Client: The target is a metalloregulator of the ArsR/SmtB transcription factor family, whose members typically respond to metal ions by changing their grip on DNA. Its sequence, possibly one domain of the protein: MSTNAALDAAATAIANPTRRQLIEHLATGPTSVSTLAELLEVTLPAVLKQLGILERAGIVARHKTGRVVTVALVPGSLAPLQEWALQSHLFWTGHLDRFAAHVSPTRPETGPK
The starting binder is an antibody Fv, with a heavy chain (H:) and a light chain (L:): VH: QVQLVQSGAEVKKPGSSVKVSCKASGGNVKIDTNSWVRQAPGQGLEWMGWIVANFDVTNYAQKFQGRVIITADESSNTAYMELNSLKSEDTAVYYCAKELMDEYDDDYDGDDFGREIWGQGTMVTVSS VL: DIVLTQTPLSLPVSLGDQASISCRSSQSLLTSNGRTYLHWYLQKPGQSPKLLIYKVSNRASGVPDRFSGSGSGTDFTLKISRVEAEDLGVYFCSQTTLEGTITFGAGTKLELK

Backbone model:
Amino acid sequence: MSTNAALDAAATAIANPTRRQLIEHLATGPTSVSTLAELLEVTLPAVLKQLGILERAGIVARHKTGRVVTVALVPGSLAPLQEWALQSHLFWTGHLDRFAAHVSPTRPETGPK
Amino acid sequence: QVQLVQSGAEVKKPGSSVKVSCKASGGNVKIDTNSWVRQAPGQGLEWMGWIVANFDVTNYAQKFQGRVIITADESSNTAYMELNSLKSEDTAVYYCAKELMDEYDDDYDGDDFGREIWGQGTMVTVSS
Amino acid sequence: DIVLTQTPLSLPVSLGDQASISCRSSQSLLTSNGRTYLHWYLQKPGQSPKLLIYKVSNRASGVPDRFSGSGSGTDFTLKISRVEAEDLGVYFCSQTTLEGTITFGAGTKLELK
Repeated sequence: MSTNAALDAAATAIANPTRRQLIEHLATGPTSVSTLAELLEVTLPAVLKQLGILERAGIVARHKTGRVVTVALVPGSLAPLQEWALQSHLFWTGHLDRFAAHVSPTRPETGPK
Repeated sequence: QVQLVQSGAEVKKPGSSVKVSCKASGGNVKIDTNSWVRQAPGQGLEWMGWIVANFDVTNYAQKFQGRVIITADESSNTAYMELNSLKSEDTAVYYCAKELMDEYDDDYDGDDFGREIWGQGTMVTVSS
Repeated sequence: DIVLTQTPLSLPVSLGDQASISCRSSQSLLTSNGRTYLHWYLQKPGQSPKLLIYKVSNRASGVPDRFSGSGSGTDFTLKISRVEAEDLGVYFCSQTTLEGTITFGAGTKLELK
């Protein structure tokens, strides 16, 4: 999976409030599909739909033990988004610092970079 | 545009079984909810069950529990409904229906129901 | 176990009339999450059913705004502000439980006088 594809998958995963709620619940540990449906208080088909989207994106994985299907976050699957956001922040911070050092004797009236 | 194409009409004897196929031209049969509904001649709609194959979850109407088996085949993007121990009252048009799964859908509540498609129907006649 | 009772079973109209179809549930359809999974379908002669209204009042994609749904609890109504020839057929209400169990009403045939 390319770095851009992994970033796109992570961004897609969090672009929906129901999918964010699922991820937040799964952050506490592996959870059965039926428990997730109860926690979200929506229909079972609706939860299965959103988990299908997350699984196809590589964000969650399932494990079946007997008749019970549990779902867990895939470790590191959201890291591409975290790294992109951090690099963007460091880039802006670095540019602002270099800009500030360049104009230290006289500050321009204009706003940010 | 996604379409559901069902297998052709069948004539069956009481006590036998029928297996109706529903091939989708798009979507993913493993992820999408695949539902089956029947309609006896001149009668209303009767839900039989659905499957979400990716998670091995089925839900069958109590009336059909023990007689119906709904399955999905990912390689052919096809859902199936098998009805066993056929009786004359099982004579009906059998429909498949599908809610399309879109990986980039901006569905705010996650329970949007407005993108549902139906197959053309399959007439199953049970007579001696 | 949930029974949906539609009235009338047959509704003769002239083109341009306003039409109103009732669906009554044997028990409240208000779920613990505050939602109501009551839907309306139209089956035109010789065709498969088509979703018109979902969750009481939301029009499905491509459905004209002359169709409106309303109601709560056990009593629901589909209205057509001005009946057109393409609206003729059988209308079904449907409900989905949180567990995903589905039932249909018996249908209301909208037909020309």
How does it sit?

Consultant: Numbering here runs sequentially along each chain. The heavy chain covers a helical surface of the target. In its second CDR loop, H:Phe55 packs on the target's Val33, Leu48, Leu51, Gly52 and Arg62, with H:Trp50 on Leu44 and Pro45, and H:Val52 and H:Val57 on Leu48. H:Asn54 hydrogen-bonds to Glu55 and Arg62. In the first loop, H:Ile31 packs on Gly52 and Arg56, while H:Lys30 sits near Arg62, a like charge. The third loop sets acidic residues against the target's Lys49 and Arg56. The light chain meets a target loop, with L:Asn33 at Glu41, L:Tyr37 at Thr43 and L:Leu98 at Val42 and Thr43. All of this is modelled: structures, gains, losses and ties alike are calculated, not measured.

Client: Take H:Phe55Trp/H:Tyr108Gly, in the second and third heavy loops. Is its effect on binding an increase, a decrease or no change?

Consultant: A predicted increase, so this candidate becomes the baseline. H:Trp55 keeps most of the old packing, adds the target's Val69 and Val71, and hydrogen-bonds to the backbone of Leu48. H:Gly108 gives up the tyrosine's packing on Pro17. The larger aromatic ring plausibly suits this greasy patch, but the pair alone can't show which edit helps.

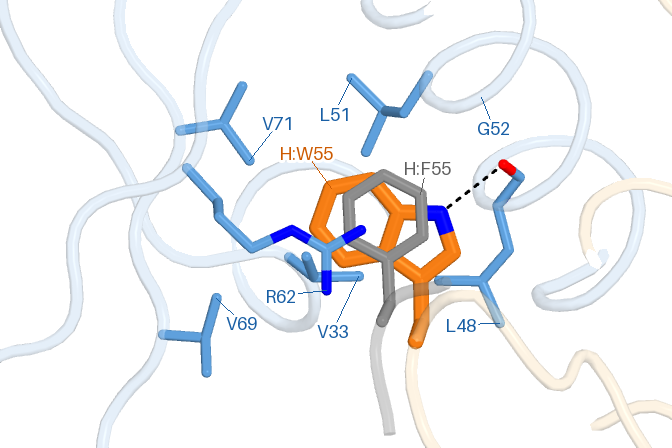
H:Phe55Trp, with the old side chain in gray, the new one in orange and the target's Val33, Leu48, Leu51, Gly52, Arg62, Val69 and Val71 in blue. Dashes in these pictures mark polar contacts in a single prediction; the discussion ignores those that don't recur across predictions.

Client: What is the net effect when the baseline is altered to H:Val52Phe, in the second heavy loop?

Consultant: A net loss in predicted binding; the baseline stays. H:Val52 packs on the target's Leu48, and H:Phe52 does too, adding Lys49. Nearby, though, H:Ile31 loses Gly52, H:Thr33 loses Pro45 and H:Glu99 loses a backbone hydrogen bond to Lys49, while H:Asp56 gains a salt bridge with Lys64. Perhaps the bulkier ring disturbs its neighbors.

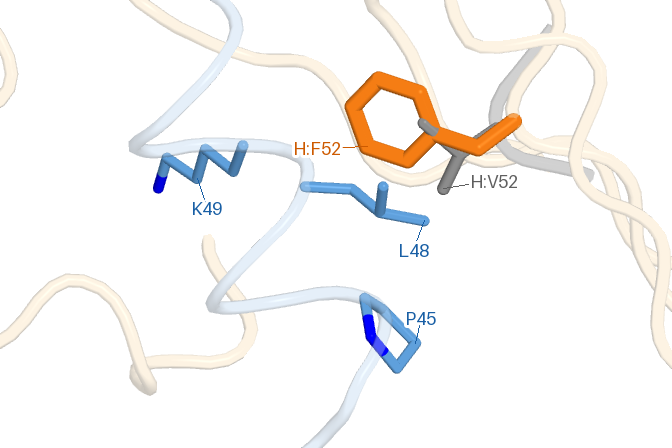
H:Val52Phe beside the target's Pro45, Leu48 and Lys49.

Client: Would one anticipate H:Thr33Val, in the first heavy loop, to bind less well than the baseline?

Consultant: No; better binding is predicted, and H:Val33 joins the baseline. Both side chains pack on the target's Pro45. Contacts elsewhere actually thin out: H:Met101 leaves Lys49, H:Glu103 loses a backbone hydrogen bond to Arg19, and L:Ser32 loses a hydrogen bond to Glu41. A likely reason is that valine has no hydroxyl to bury against a nonpolar proline.

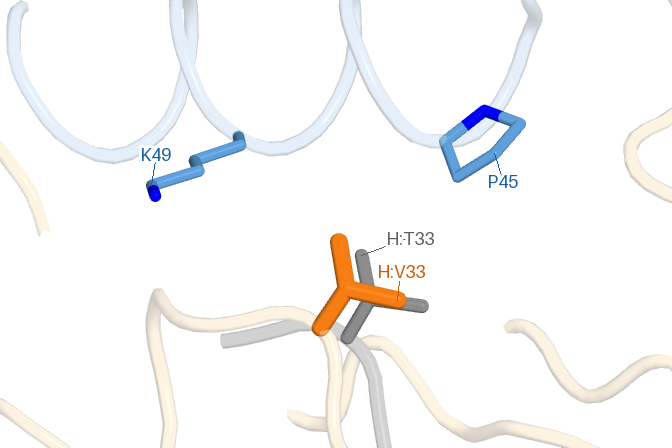
H:Thr33Val beside the target's Pro45 and Lys49.

Client: How would you classify L:Arg35Trp, in the first light loop: increased, decreased or unchanged binding?

Consultant: Decreased, by prediction, so the baseline stands. L:Arg35 hydrogen-bonds to the backbone of the target's Glu41. L:Trp35 hydrogen-bonds to Glu41 and packs on it, and L:Tyr37 picks up a hydrogen bond to that residue's backbone. The contacts look no poorer, but arginine's own bond to the Glu41 backbone is gone, which may matter.

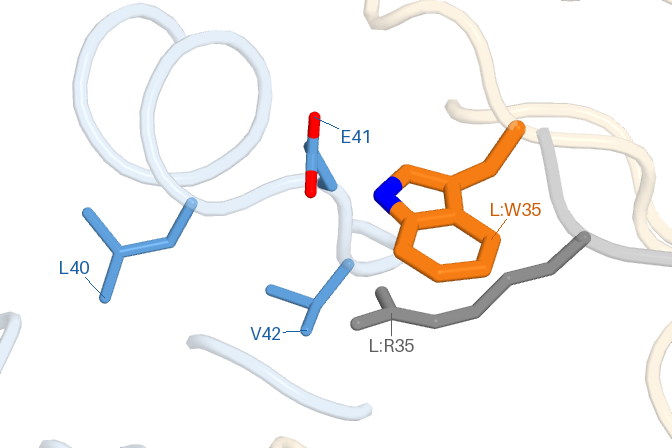
L:Arg35Trp beside the target's Leu40, Glu41 and Val42.

Client: What is the net effect of H:Asn28Gln/H:Gly108Val, in the first and third heavy loops?

Consultant: A large net loss is predicted, and the baseline is kept. Neither position does much directly: H:Asn28 only grazes the target's Arg56 and H:Gln28 has no lasting contact, while residue 108 skims Pro17 and Thr18 either way. Elsewhere, hydrogen bonds from H:Asn54 to Glu55 and from the backbones of H:Glu99 and H:Gly110 to Lys49 and Thr18 disappear. Yet salt bridges from H:Glu99 to Lys49 and H:Glu103 to Arg56 appear, as does a hydrogen bond from L:Ser32 to Glu41. These contacts don't account for so large a drop, nor say which edit causes it.

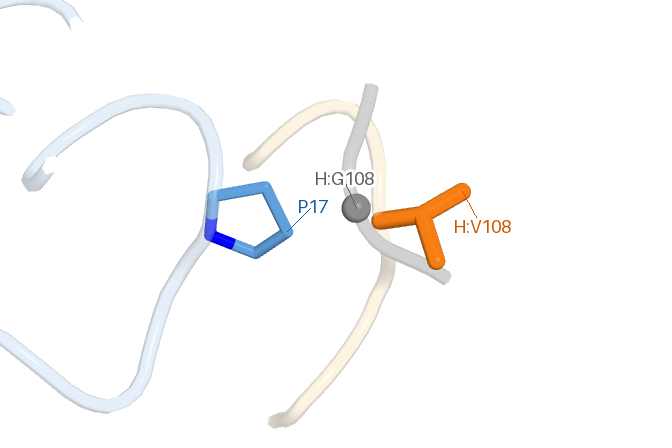
H:Gly108Val beside the target's Pro17.

Client: Would one anticipate H:Ile31Asn/H:Trp50Asn, in the first two heavy loops, to bind less well than the baseline?

Consultant: Yes, far less well by prediction, and the baseline holds. H:Ile31 packs on the target's Lys49, Gly52, Ile53 and Arg56; H:Asn31 merely brushes Lys49 and Arg56. H:Trp50 packs on Pro45, which H:Asn50 hardly reaches. New salt bridges from H:Asp56 to Lys64 and H:Glu99 to Lys49 don't rescue the candidate. Small polar side chains probably replace greasy ones poorly here, though the two losses can't be separated.

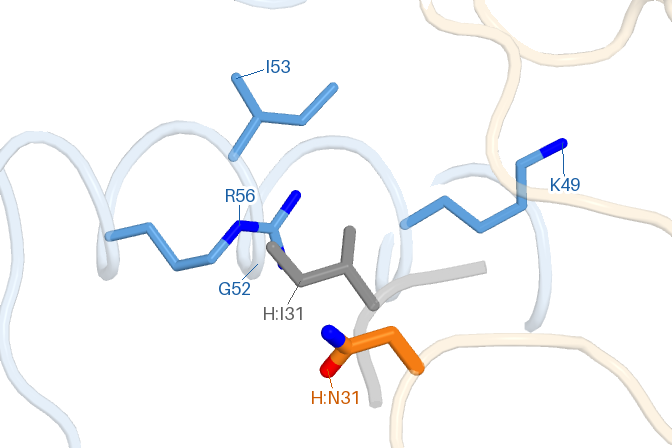
H:Ile31Asn beside the target's Lys49, Gly52, Ile53 and Arg56.

Client: And L:Thr31Gly, in the first light loop: increased, decreased or unchanged?

Consultant: Essentially unchanged, the prediction says, so the baseline isn't replaced. L:Thr31 has no steady contact with the target, and L:Gly31 only grazes Glu41. Its neighbors L:Ser32 and L:Asn33 gain hydrogen bonds to Glu41, but without a predicted benefit. With so little threonine contact to lose, a tie is unsurprising.

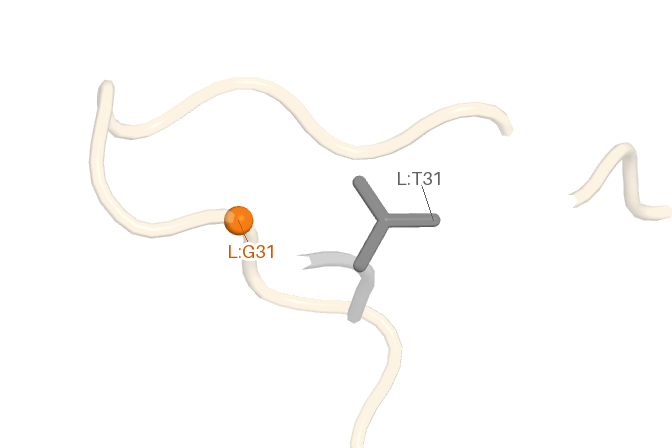
L:Thr31Gly, with no target residue close enough to be drawn.

Client: What is the net effect of L:Thr97Ile, in the third light loop?

Consultant: A net loss in predicted binding, leaving the baseline in place. Threonine and isoleucine alike only skim the target's Thr43. Meanwhile the backbones of H:Asp109 and H:Gly110 gain hydrogen bonds to Thr18 and Gln50, and L:Ser32 gains one to Glu41. Nothing in these contacts explains the loss.

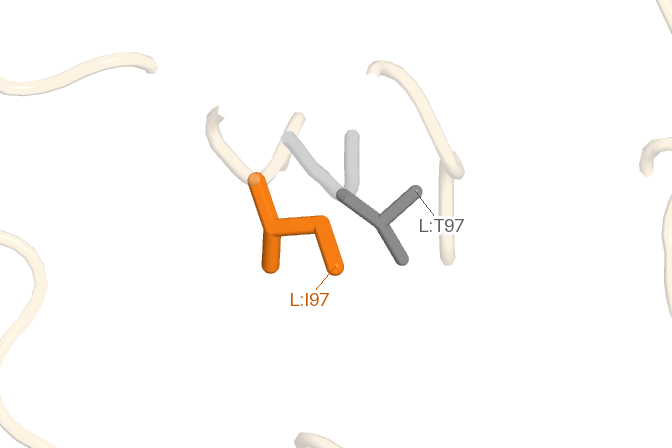
L:Thr97Ile, with no target residue close enough to be drawn.

Client: Would one anticipate H:Met101Trp/H:Asp111His, both in the third heavy loop, to bind less well than the baseline?

Consultant: No, comparable binding is predicted, and the baseline remains. H:Met101 packs on the target's Ile53; H:Trp101 does so too and adds Lys49. H:Asp111 barely meets Val42, Thr43 and Ala46, whereas H:His111 hydrogen-bonds to Thr43 and packs on it and Ala46. H:Glu99 trades a backbone hydrogen bond to Lys49 for a salt bridge. The extra contacts bring no predicted gain, and the contacts don't say why.

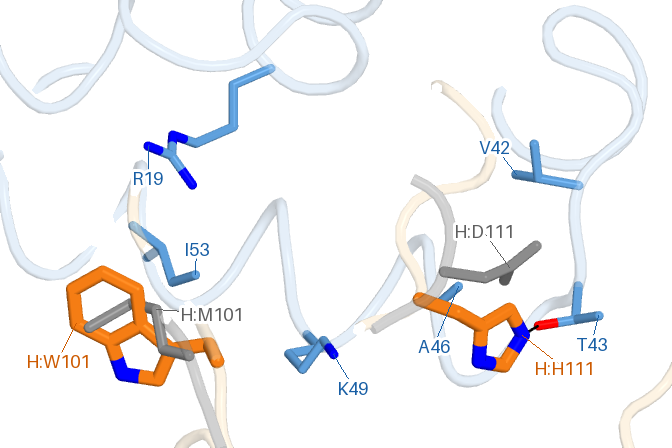
H:Met101Trp and H:Asp111His beside the target's Arg19, Val42, Thr43, Ala46, Lys49 and Ile53.

Client: Classify H:Ile31Ser/L:Arg35Lys, in the first loop of each chain: increased, decreased or unchanged?

Consultant: Strongly decreased, according to the prediction; the baseline is retained. H:Ser31 just brushes the target's Lys49, Gly52 and Arg56, where isoleucine packs firmly and also covers Ile53. L:Lys35 keeps the positive charge but loses arginine's hydrogen bond to the Glu41 backbone. Lost greasy packing and that lost bond may both contribute, in unknown shares.

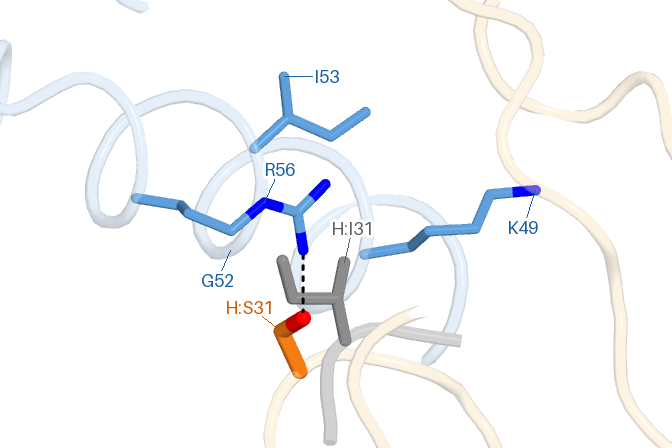
H:Ile31Ser beside the target's Lys49, Gly52, Ile53 and Arg56.

Client: What is the net effect of H:Val52His/L:Asn33Tyr, in the second heavy and first light loops?

Consultant: A large net loss in predicted binding, so the baseline stays. H:His52 still packs on the target's Leu48. L:Asn33 packs on Glu41 and hydrogen-bonds to its backbone; L:Tyr33 packs on Leu40 instead. The whole binder also shifts, costing H:Ile31 its packing on Gly52 and H:Val33 its packing on Pro45. With the pose moved and two edits made, the cause can't be assigned to either.

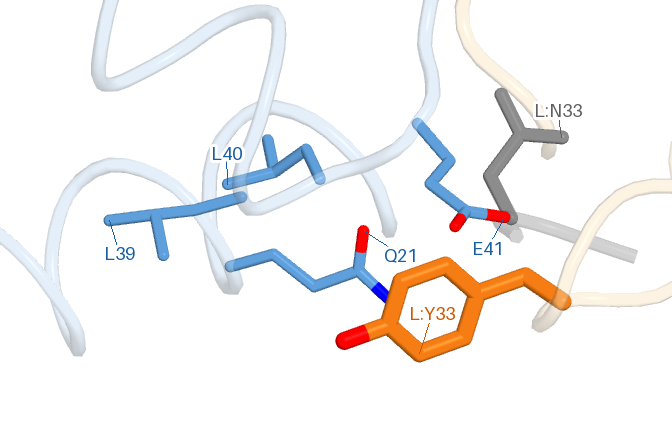
L:Asn33Tyr beside the target's Gln21, Leu39, Leu40 and Glu41, with the old binder laid onto the new pose.

Client: Would one anticipate H:Trp55Phe, in the second heavy loop, to bind less well than the baseline?

Consultant: Yes, weaker binding is predicted, and H:Trp55 stays. H:Phe55 still packs on the target's Leu48, Leu51, Arg62 and Val69, but loses Val33 and the hydrogen bond to the Leu48 backbone. H:Asn54 gains a hydrogen bond to Arg62, evidently not enough to compensate. As a single edit, this supports tryptophan itself as useful here, probably through its larger ring and hydrogen bond.

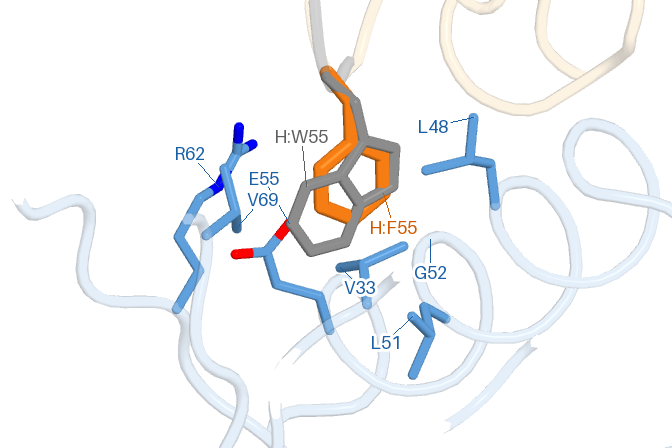
H:Trp55Phe beside the target's Val33, Leu48, Leu51, Gly52, Glu55, Arg62 and Val69.

Client: How does H:Val57Ala/L:Tyr37Phe, in the second heavy and first light loops, classify?

Consultant: As unchanged, or nearly so, by prediction; the baseline carries on. H:Ala57 barely reaches the target's Leu48, on which valine packs. L:Phe37 keeps tyrosine's packing on Thr43 and adds Val42. L:Arg35 gains a salt bridge with Glu41, while L:Asn33 loses its hydrogen bond to that residue's backbone. Small gains and losses may cancel, but the pair can't prove it.

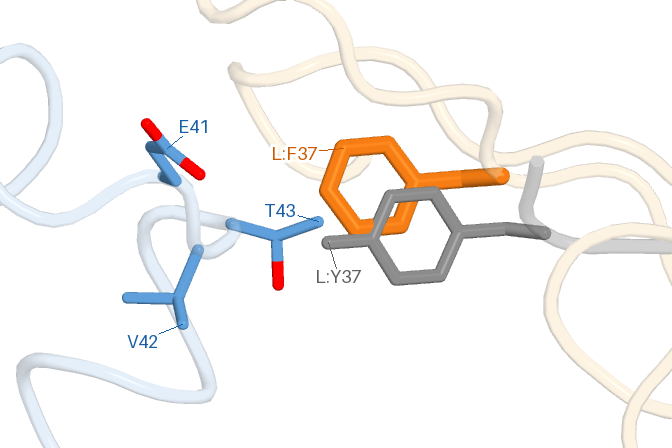
L:Tyr37Phe beside the target's Glu41, Val42 and Thr43.

Client: What is the net effect of H:Asp111Ser, in the third heavy loop?

Consultant: No net effect is predicted, so the baseline is kept. H:Asp111 only grazes the target's Val42, Thr43 and Ala46, and H:Ser111 touches just Ala46, lightly. New hydrogen bonds from the backbones of H:Asp109 and H:Gly110, and from L:Ser32, change little. The aspartate's weak contact probably leaves little to lose.

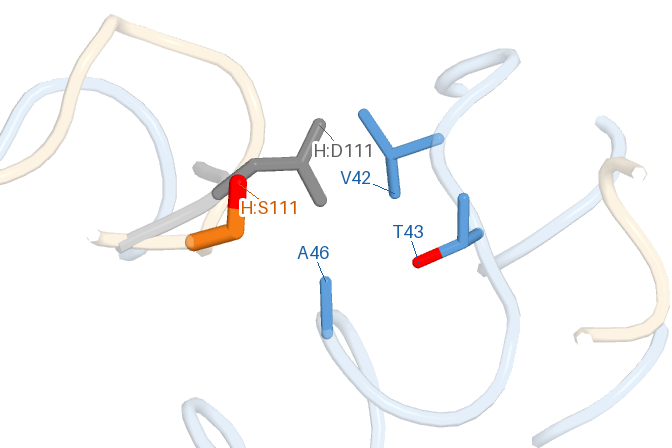
H:Asp111Ser beside the target's Val42, Thr43 and Ala46.

Client: Would one anticipate H:Trp55Phe/H:Gly110Tyr, in the second and third heavy loops, to bind less well than the baseline?

Consultant: Yes, it is predicted to bind less well, and the baseline remains. H:Phe55 again loses the target's Val33 and the hydrogen bond to the Leu48 backbone. H:Tyr110 keeps glycine's backbone hydrogen bond to Thr18 and adds packing on Thr18, Leu40 and Val42. That new packing doesn't visibly offset the loss of tryptophan, which is also unfavorable when replaced alone.

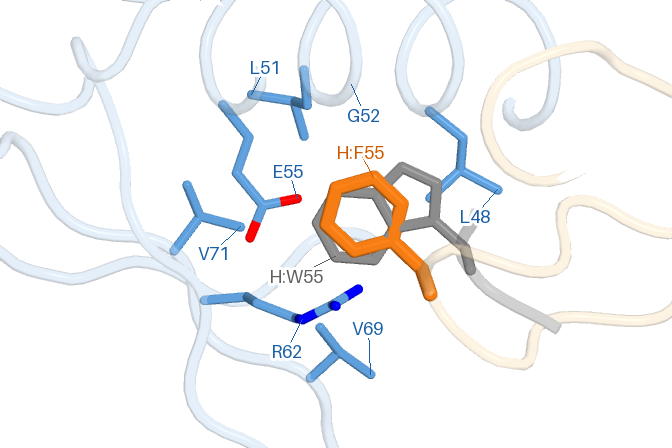
H:Trp55Phe beside the target's Leu48, Leu51, Gly52, Glu55, Arg62, Val69 and Val71.

Client: Classify H:Trp55Gln/H:Tyr104Asp, in the same two loops: increased, decreased or unchanged?

Consultant: Decreased, and by a wide margin in the prediction; the baseline stands. H:Gln55 hydrogen-bonds to the target's Glu55 and Arg62, but gives up packing on Val33, Leu51 and Val69 and the bond to the Leu48 backbone. Residue 104 has no steady contact before or after. A polar side chain likely suits this greasy patch badly, though the second edit's share is unknown.

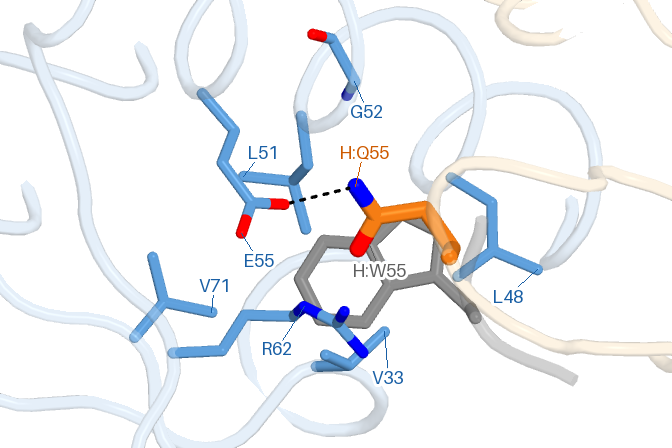
H:Trp55Gln beside the target's Val33, Leu48, Leu51, Gly52, Glu55, Arg62 and Val71.

Client: What is the net effect of H:Asp111Glu/L:Asn33Phe/L:Tyr37Arg, in the third heavy and first light loops?

Consultant: A net gain in predicted binding; all three edits enter the baseline. L:Phe33 packs on the target's Leu40 and Glu41, and its backbone hydrogen-bonds to Glu41. L:Arg37 keeps the packing on Thr43 and adds a hydrogen bond to the Glu41 backbone. L:Thr31 now packs on and hydrogen-bonds to Glu41, while H:Glu111 still only grazes Thr43 and Ala46. Arginine's positive charge plausibly suits the acidic Glu41, but the three edits aren't separated.

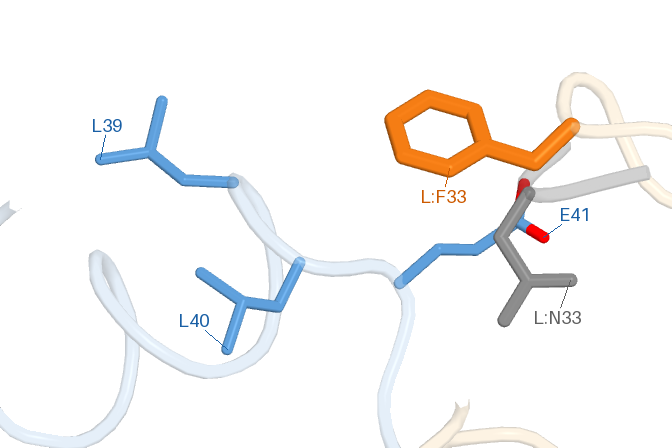
L:Asn33Phe beside the target's Leu39, Leu40 and Glu41, with the old binder laid onto the new pose.

Client: Which design stands at the end?

Consultant: This one, predicted to bind far better than the start, with a confidently modelled interface: VH: QVQLVQSGAEVKKPGSSVKVSCKASGGNVKIDVNSWVRQAPGQGLEWMGWIVANWDVTNYAQKFQGRVIITADESSNTAYMELNSLKSEDTAVYYCAKELMDEYDDDGDGEDFGREIWGQGTMVTVSS VL: DIVLTQTPLSLPVSLGDQASISCRSSQSLLTSFGRTRLHWYLQKPGQSPKLLIYKVSNRASGVPDRFSGSGSGTDFTLKISRVEAEDLGVYFCSQTTLEGTITFGAGTKLELK

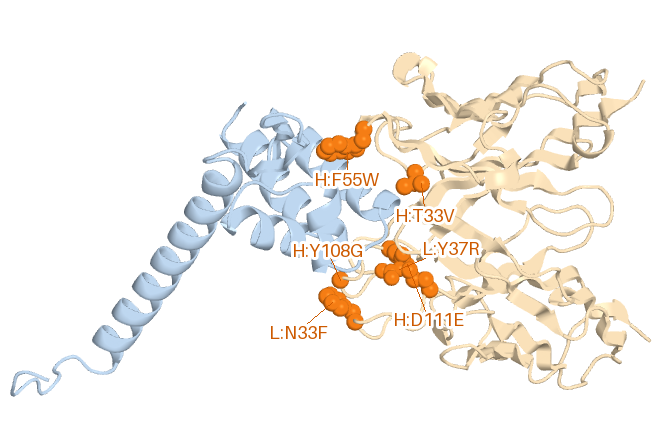
The whole final complex, target in pale blue and binder in pale orange, with side chains that differ from the start as orange spheres.

Client: So what does this target want from a binder?

Consultant: The predictions favor a greasy heavy-chain face over the target's Pro45, Leu48 and Leu51. Tryptophan at H:55 has the clearest support: phenylalanine is weaker alone, and glutamine far weaker alongside another edit. Valine is favored at H:33, and at H:52 over bulkier phenylalanine. H:Ile31 and H:Trp50 look worth keeping greasy, though their polar replacements were only tried in pairs. H:Asn54 and H:Asp112 add polar contacts, the latter a salt bridge with Lys49.

On the light chain, the target's Glu41 is the focus. Arginine is favored at L:35; at L:37 it comes with a gain, as does phenylalanine at L:33, but only within the triple edit. Tyrosine at L:33 accompanies a large loss, also in combination. L:Thr97 is better left alone, for reasons the contacts don't reveal. H:111 seems tolerant, so effort there promises less. Above all, the predictions advise against trading buried greasy packing for polar groups, and they give no reason to assume that more contacts mean tighter predicted binding.